How does a small protein grip a surface where greasy side chains lie among charged and polar ones? That is the problem posed by our target, a GIY-YIG nuclease family protein from Oscillospiraceae. Covering nonpolar atoms is usually favorable, but every polar group stripped of water needs a new partner. All the structures and binding effects here are computed predictions, and none is an experimental finding.

Here is the target: MARTEHQKELLAAYRERPITGAVCAVTDTVSGRTLLLASPNPAGQRNRFQFAVSTDMPLHPAMAADWRAHGGAAFTFTQLETLEKKPDQTDRQFQEELELLRDIWRERLAAEGKEFYR

And here is our first parent, a 91-residue minibinder: MSEEEKKEIAKKLAKKALEALEKGDNEKAFHLSEIVASILNPEFELNEKDIEEMMKKKFFLPNENVSEEEYKDYLKENAEAMKEKLKKVVQ

Here is the predicted structure of the unmutated complex.
Amino acid sequence: MARTEHQKELLAAYRERPITGAVCAVTDTVSGRTLLLASPNPAGQRNRFQFAVSTDMPLHPAMAADWRAHGGAAFTFTQLETLEKKPDQTDRQFQEELELLRDIWRERLAAEGKEFYR
Amino acid sequence: MSEEEKKEIAKKLAKKALEALEKGDNEKAFHLSEIVASILNPEFELNEKDIEEMMKKKFFLPNENVSEEEYKDYLKENAEAMKEKLKKVVQ
């Protein structure tokens, strides 16, 4: 039924929340080392970062030495590139695309001499 | 949700997170603590359904290249800092 399919499309558009992922970078401004993250929920990832700074808990175990030496306030959170999830992508497909994008960014930054936590 | 409703839900969840810390369930405490921070962050416009979905999932799982043992040690090492933050929320 064309009406049933039309109704489904209208409900999806009305309830659809834009799902925007990102390749995020958490960088120690003292050492220049960065952690790249393929984040399907970059707002949640930023919130985790803000929580780590406010509690002085290293965001990631690999950062613990630099976090202890320089403090969480020395770190920055940025989004290198955003990616919108398409309606026909599964969560796994979207995550894989974000991971591919992150790997492209890692190669570019490594060629510029950037160091990474992992 | 009103700011008053957000504060009441955050306080309730922070109390549950403190209970989890007392029981040594650091993963649950960390998960609840991050939900509390999300509720209180003005950049997030969370409704009750969003909070329920966050409660069902482990939104804040370790990133890649972190073993389960390494993650558990990380949470244990940071439990006291988490506890102090949660206490301020419940006051």

We begin with Ala81Lys, and per the model, binding moves upward from the parent. Alanine, in the binder's fourth helix, only grazes the target's Thr55 and Met57. Lysine lies against Met57 and Asp56, forming a salt bridge with that aspartate and a hydrogen bond to its backbone. Length and charge probably both contribute, and this becomes the parent.

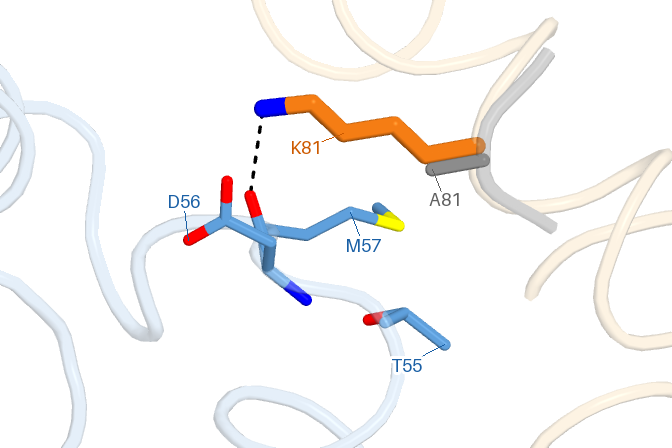
Ala81Lys is shown with the old side chain in gray, the new one in orange, and target Thr55, Asp56 and Met57 in blue. Here and below, any dashes link polar atoms that lie close in one sampled model; the description keeps to bonds found in a majority of the models.

In the Lys85Tyr variant, predicted recognition of the target is greatly improved over the parent. One turn along the same helix, lysine rested against target Thr55. Tyrosine keeps that contact and adds Phe51, so its broad ring seems to suit this largely nonpolar patch. We carry it forward.

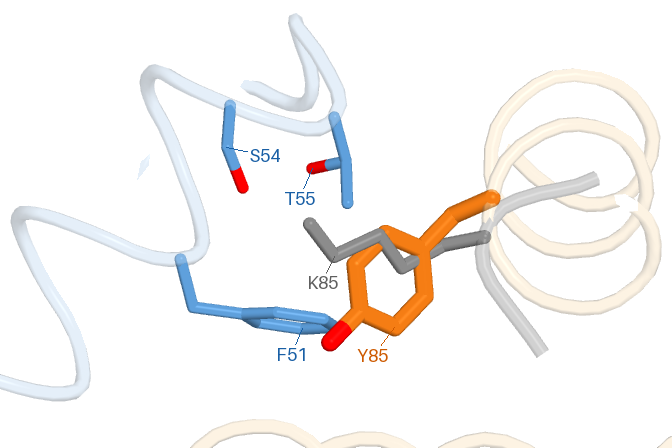
Lys85Tyr is shown with target Phe51, Ser54 and Thr55.

The Glu70Trp variant looks, in the model, like a far worse binder than the parent. Both side chains touch target Pro61 from the fourth helix, but tryptophan gives up the salt bridge to target Arg118, and the binder's Tyr74 loses its own contact with Pro61. Bulk is apparently no substitute for that charge pair, so glutamate stays.

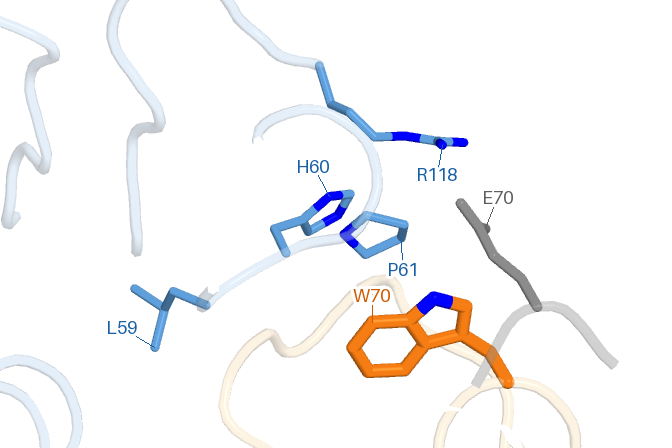
Glu70Trp is shown with target Leu59, His60, Pro61 and Arg118.

When we evaluate Glu34Leu, it is predicted to help binding. Glutamate, in the binder's second helix, lay against target Arg48 and Phe51 and formed a salt bridge with the arginine. Leucine touches both without the bridge, and binder Leu61 now meets Arg48 too. Perhaps shielding a carboxylate from water beside an aromatic ring cost more than the bridge repaid. Leucine joins the parent.

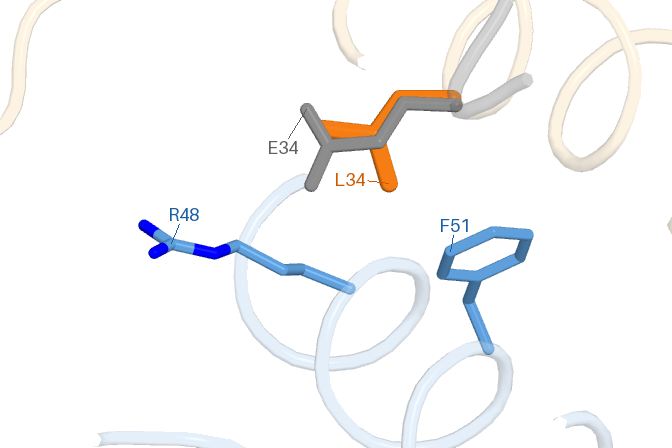
Glu34Leu is shown with target Arg48 and Phe51.

Modeling suggests that with Ser33Leu the binder loses affinity. Leucine, like serine, meets target Phe51 from the second helix, but the binder's Phe30, Leu34 and Ala37 all lose touch with that ring. The larger side chain seems to crowd out its neighbors, and we keep serine.

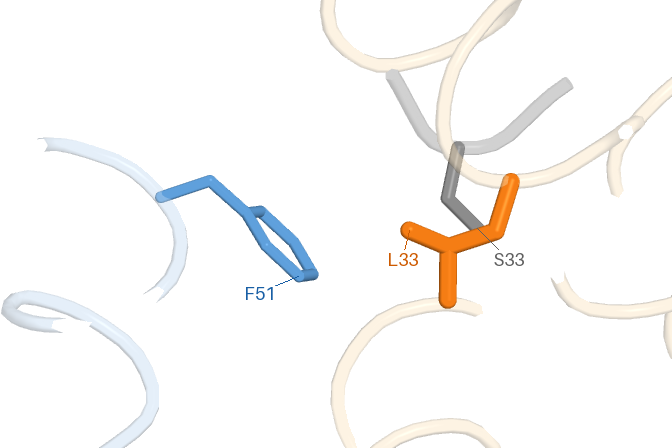
Ser33Leu is shown with target Phe51.

After Asn41Leu, computed binding moves downward from the parent. This binder loop asparagine made hydrogen bonds to target Asn47 and Gln50. Leucine sits against the same amides but cannot bond with them, which likely leaves them covered and unsatisfied. Asparagine stays.

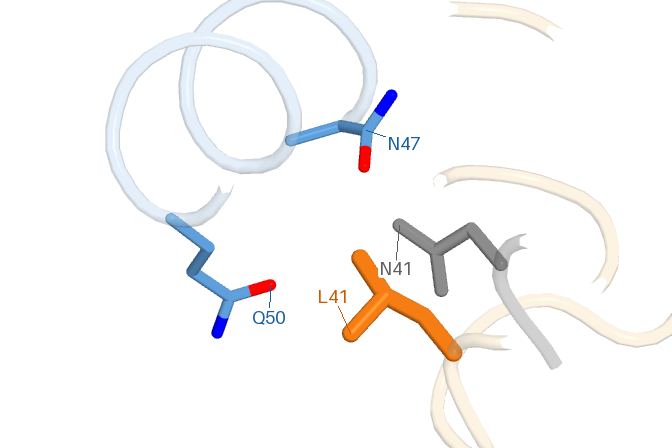
Asn41Leu is shown with target Asn47 and Gln50.

In the Asn63Ser variant, predicted recognition is about equal to the parent's. Here the binder's loop asparagine had no lasting contact, whereas serine touches the target's Ala38 and hydrogen bonds to its backbone. Meanwhile, binder Leu61 leaves target Arg48. A new hydrogen bond need not bring a net gain, and the parent stands.

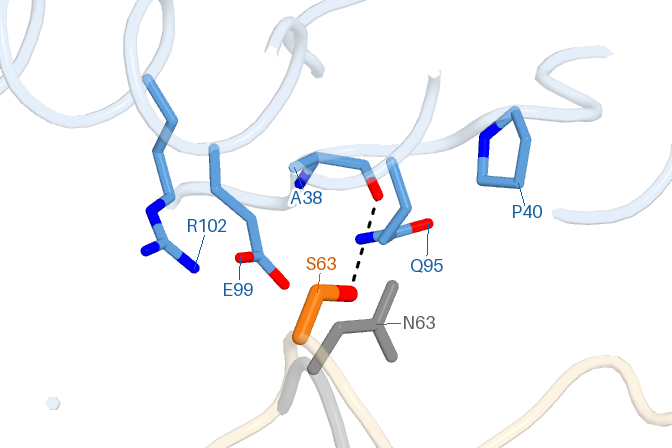
Asn63Ser is shown with target Ala38, Pro40, Gln95, Glu99 and Arg102.

The Leu34Ile variant is modeled as a much worse binder than the parent. Leucine spanned target Arg48 and Phe51, while its isomer reaches only Phe51. Isoleucine branches closer to the backbone, so the likely lesson is that shape matters here as well as greasiness. We keep leucine.

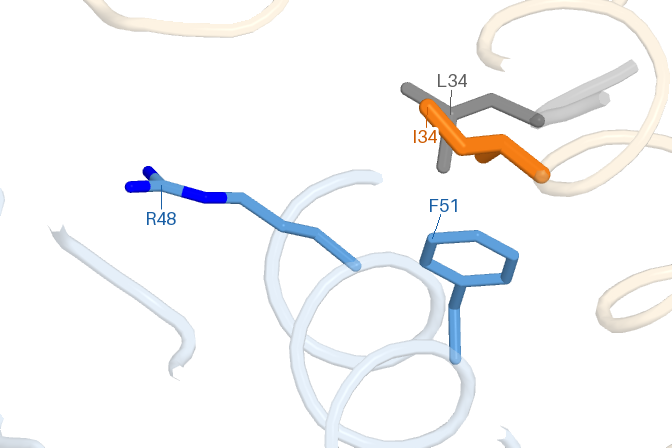
Leu34Ile is shown with target Arg48 and Phe51.

At the same position we evaluate Leu34Asp, which is predicted to hurt binding. Aspartate forms a salt bridge with target Arg48 but loses Phe51. Elsewhere, binder Asn63 gains contact with target Leu37, and binder Leu61 slips off Arg48. Taken together, the four residues seen at position 34 suggest a preference for an uncharged side chain that reaches both Arg48 and Phe51. Leucine remains.

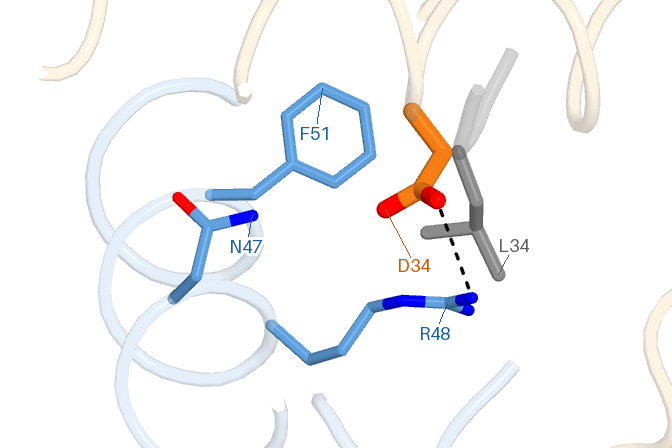
Leu34Asp is shown with target Asn47, Arg48 and Phe51.

Modeling suggests that Ser33Tyr costs the binder a great deal of affinity. Tyrosine trades serine's contact with target Phe51 for a hydrogen bond to Thr55. The binder's Phe30 and Leu34 also lose Phe51, and its Leu61 loses target Arg48. As with leucine here, extra size appears to disrupt the cluster around the ring, so serine is retained.

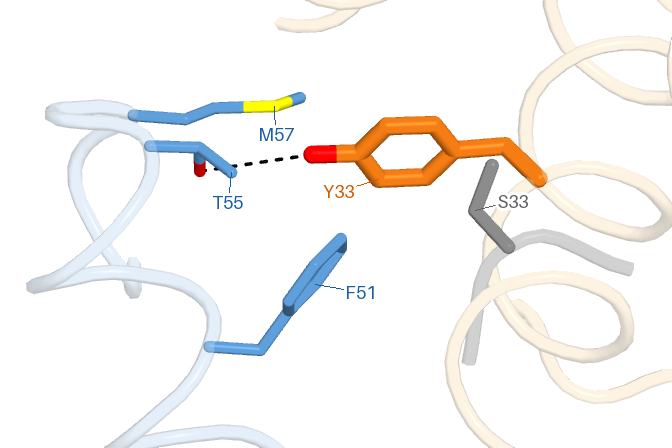
Ser33Tyr is shown with target Phe51, Thr55 and Met57.

Per the model, Leu61Lys moves binding neither up nor down to any real degree. The binder's loop leucine leaned on target Arg48, and lysine finds no stable partner. That contact seems to be worth little, and the parent is unchanged.

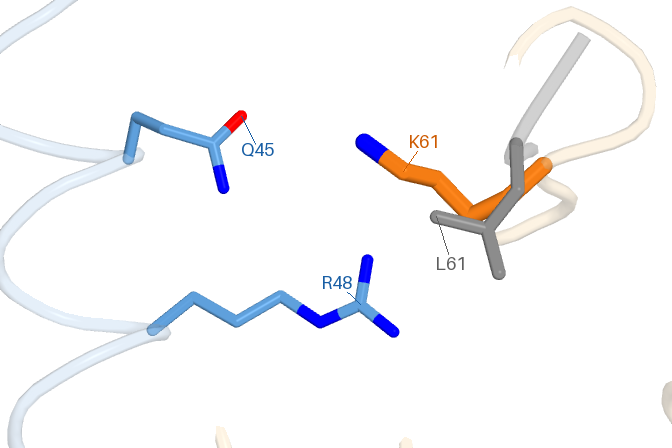
Leu61Lys is shown with target Gln45 and Arg48.

In the Asn78Lys variant, predicted recognition is poorer than in the parent. Either residue touches target Met57 from the fourth helix, but with lysine the binder's Phe30 and Tyr74 lose that methionine, and its Leu61 loses target Arg48. New hydrogen bonds link the binder's Leu34 backbone to target Asn47, and its Tyr74 to the target's Leu59 backbone. They apparently cannot make up for looser packing around Met57, so we keep asparagine.

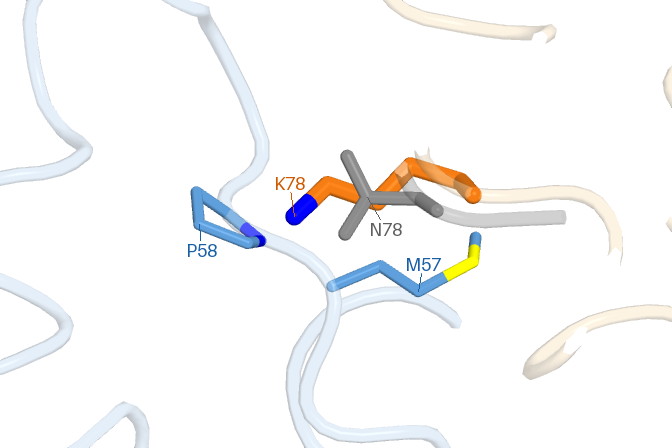
Asn78Lys is shown with target Met57 and Pro58.

The Asn65Arg variant looks, by computation, like neither a better nor a worse binder than the parent. This loop position keeps its backbone hydrogen bond to target Arg118 and exchanges packing against that residue for a hydrogen bond to its backbone. It also brings positive charge near target Arg102 and Arg106, while binder Leu61 loses target Arg48. Gains and penalties may cancel, and we leave the mutation behind.

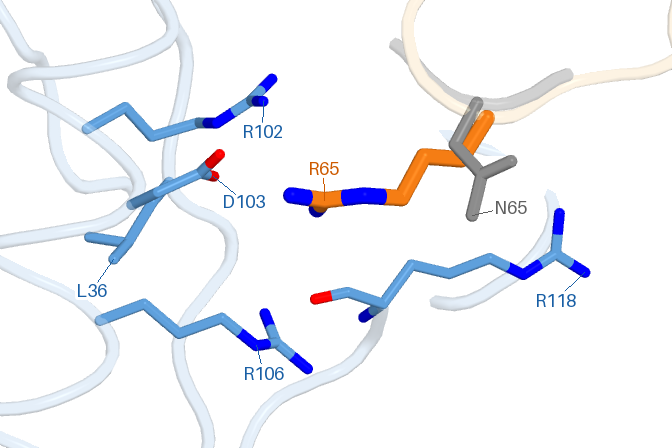
Asn65Arg is shown with target Arg102, Arg106 and Arg118.

We evaluate Leu61Asp, and in the prediction it neither helps nor hurts appreciably. You might expect aspartate to pair with target Arg48, which leucine touched, but it makes no persistent contact. A nearby opposite charge does not guarantee a salt bridge. The parent stands.

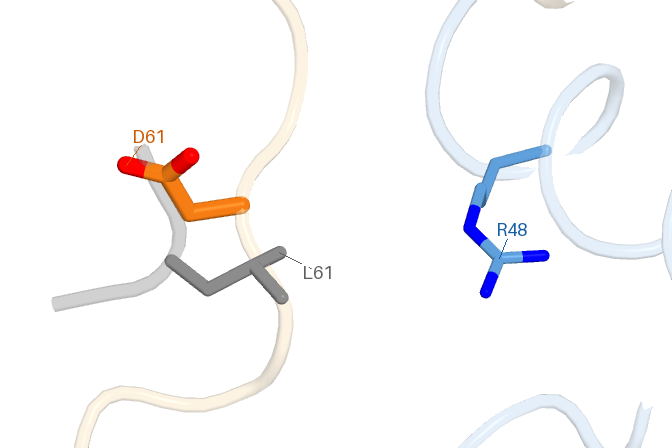
Leu61Asp is shown with target Arg48.

Modeling suggests that with Ser38Ala the binder gains affinity. Serine, in the second helix, hydrogen bonded to target Asn47. Alanine does so through its backbone, as binder Leu34 now does too. The binder's Tyr74 gains contact with target His60 and a hydrogen bond to the Leu59 backbone, although binder Met82 leaves target Met57. Alanine is small and favors helices, so it may let the binder settle more snugly. This becomes the parent.

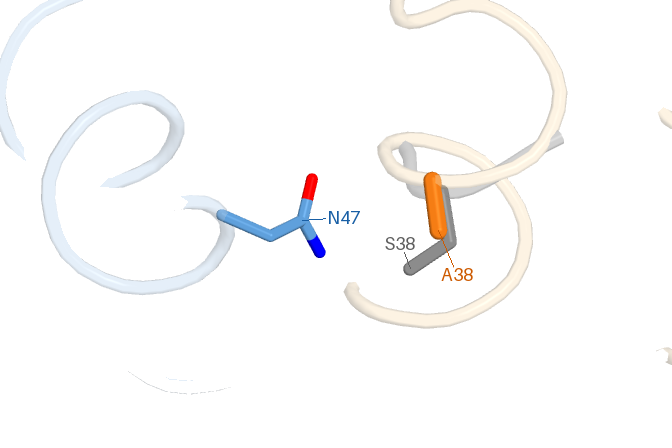
Ser38Ala is shown with target Asn47.

After Leu61Val, computed binding stays about level. In this parent the loop leucine has no lasting hold on the target, and valine has none either. That fits the tolerance we saw for lysine and aspartate, and we keep leucine.

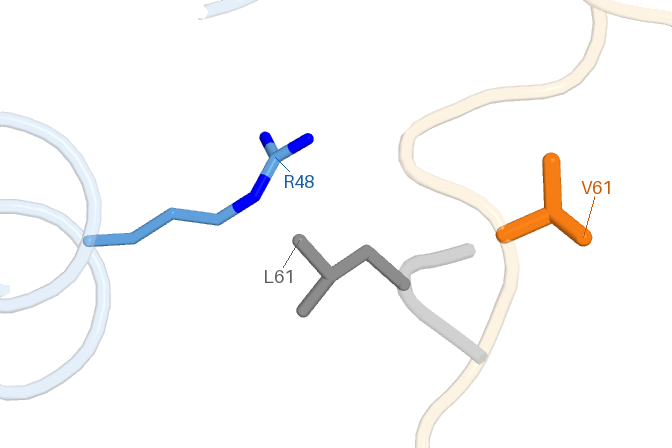
Leu61Val is shown with target Arg48.

In the Leu13Ile variant, predicted recognition roughly matches the parent's. This position is in the binder's first helix, where neither isomer engages the target, which probably explains why a swap so costly at position 34 passes unnoticed. It is not carried forward.

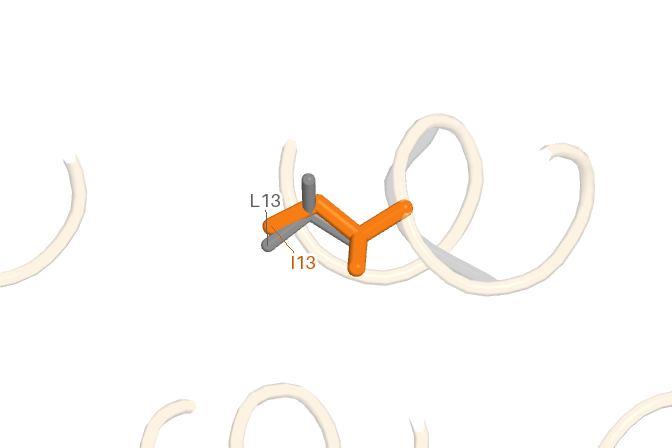
Leu13Ile is shown with no target residue close enough to be drawn.

The best design overall is therefore Glu34Leu/Ser38Ala/Ala81Lys/Lys85Tyr. It is predicted to bind far better than the starting design, and its interface is modeled with confidence.

Here is its sequence: MSEEEKKEIAKKLAKKALEALEKGDNEKAFHLSLIVAAILNPEFELNEKDIEEMMKKKFFLPNENVSEEEYKDYLKENAEKMKEYLKKVVQ

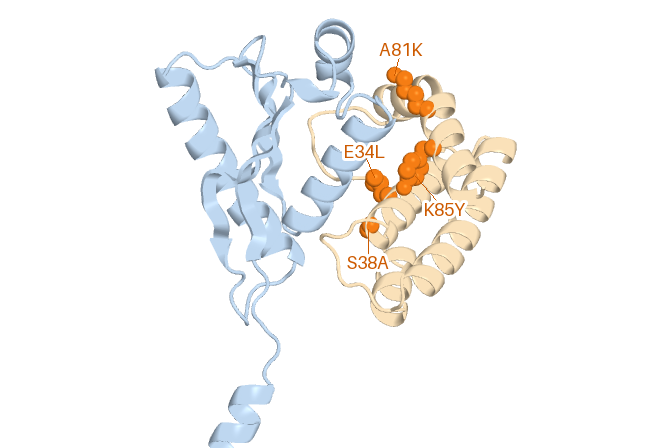
The whole final complex is shown with the target in pale blue, the binder in pale orange, and the side chains that differ from the start as orange spheres.

So what does this target want? The predictions favor close, uncrowded packing around its Phe51 and Met57. Around Phe51, that means a binder with tyrosine at 85, leucine at 34 and a small residue such as serine at 33, alongside its Phe30 and Ala37. Around Met57, it means preserving the binder's Phe30, Tyr74 and Asn78, with a lysine at 81 long enough to reach target Asp56 as well.

For the target's polar groups, the predictions favor matched partners: binder Asn41 for target Asn47 and Gln50, a small alanine at binder position 38 with its backbone bonded to Asn47, and binder Glu70 for target Arg118. The substitutions tried at binder positions 13, 61, 63 and 65 make little predicted difference. What the predictions warn against is bulk at 33, isoleucine or an acid at 34, lysine at 78, and nonpolar replacements at 41 and 70.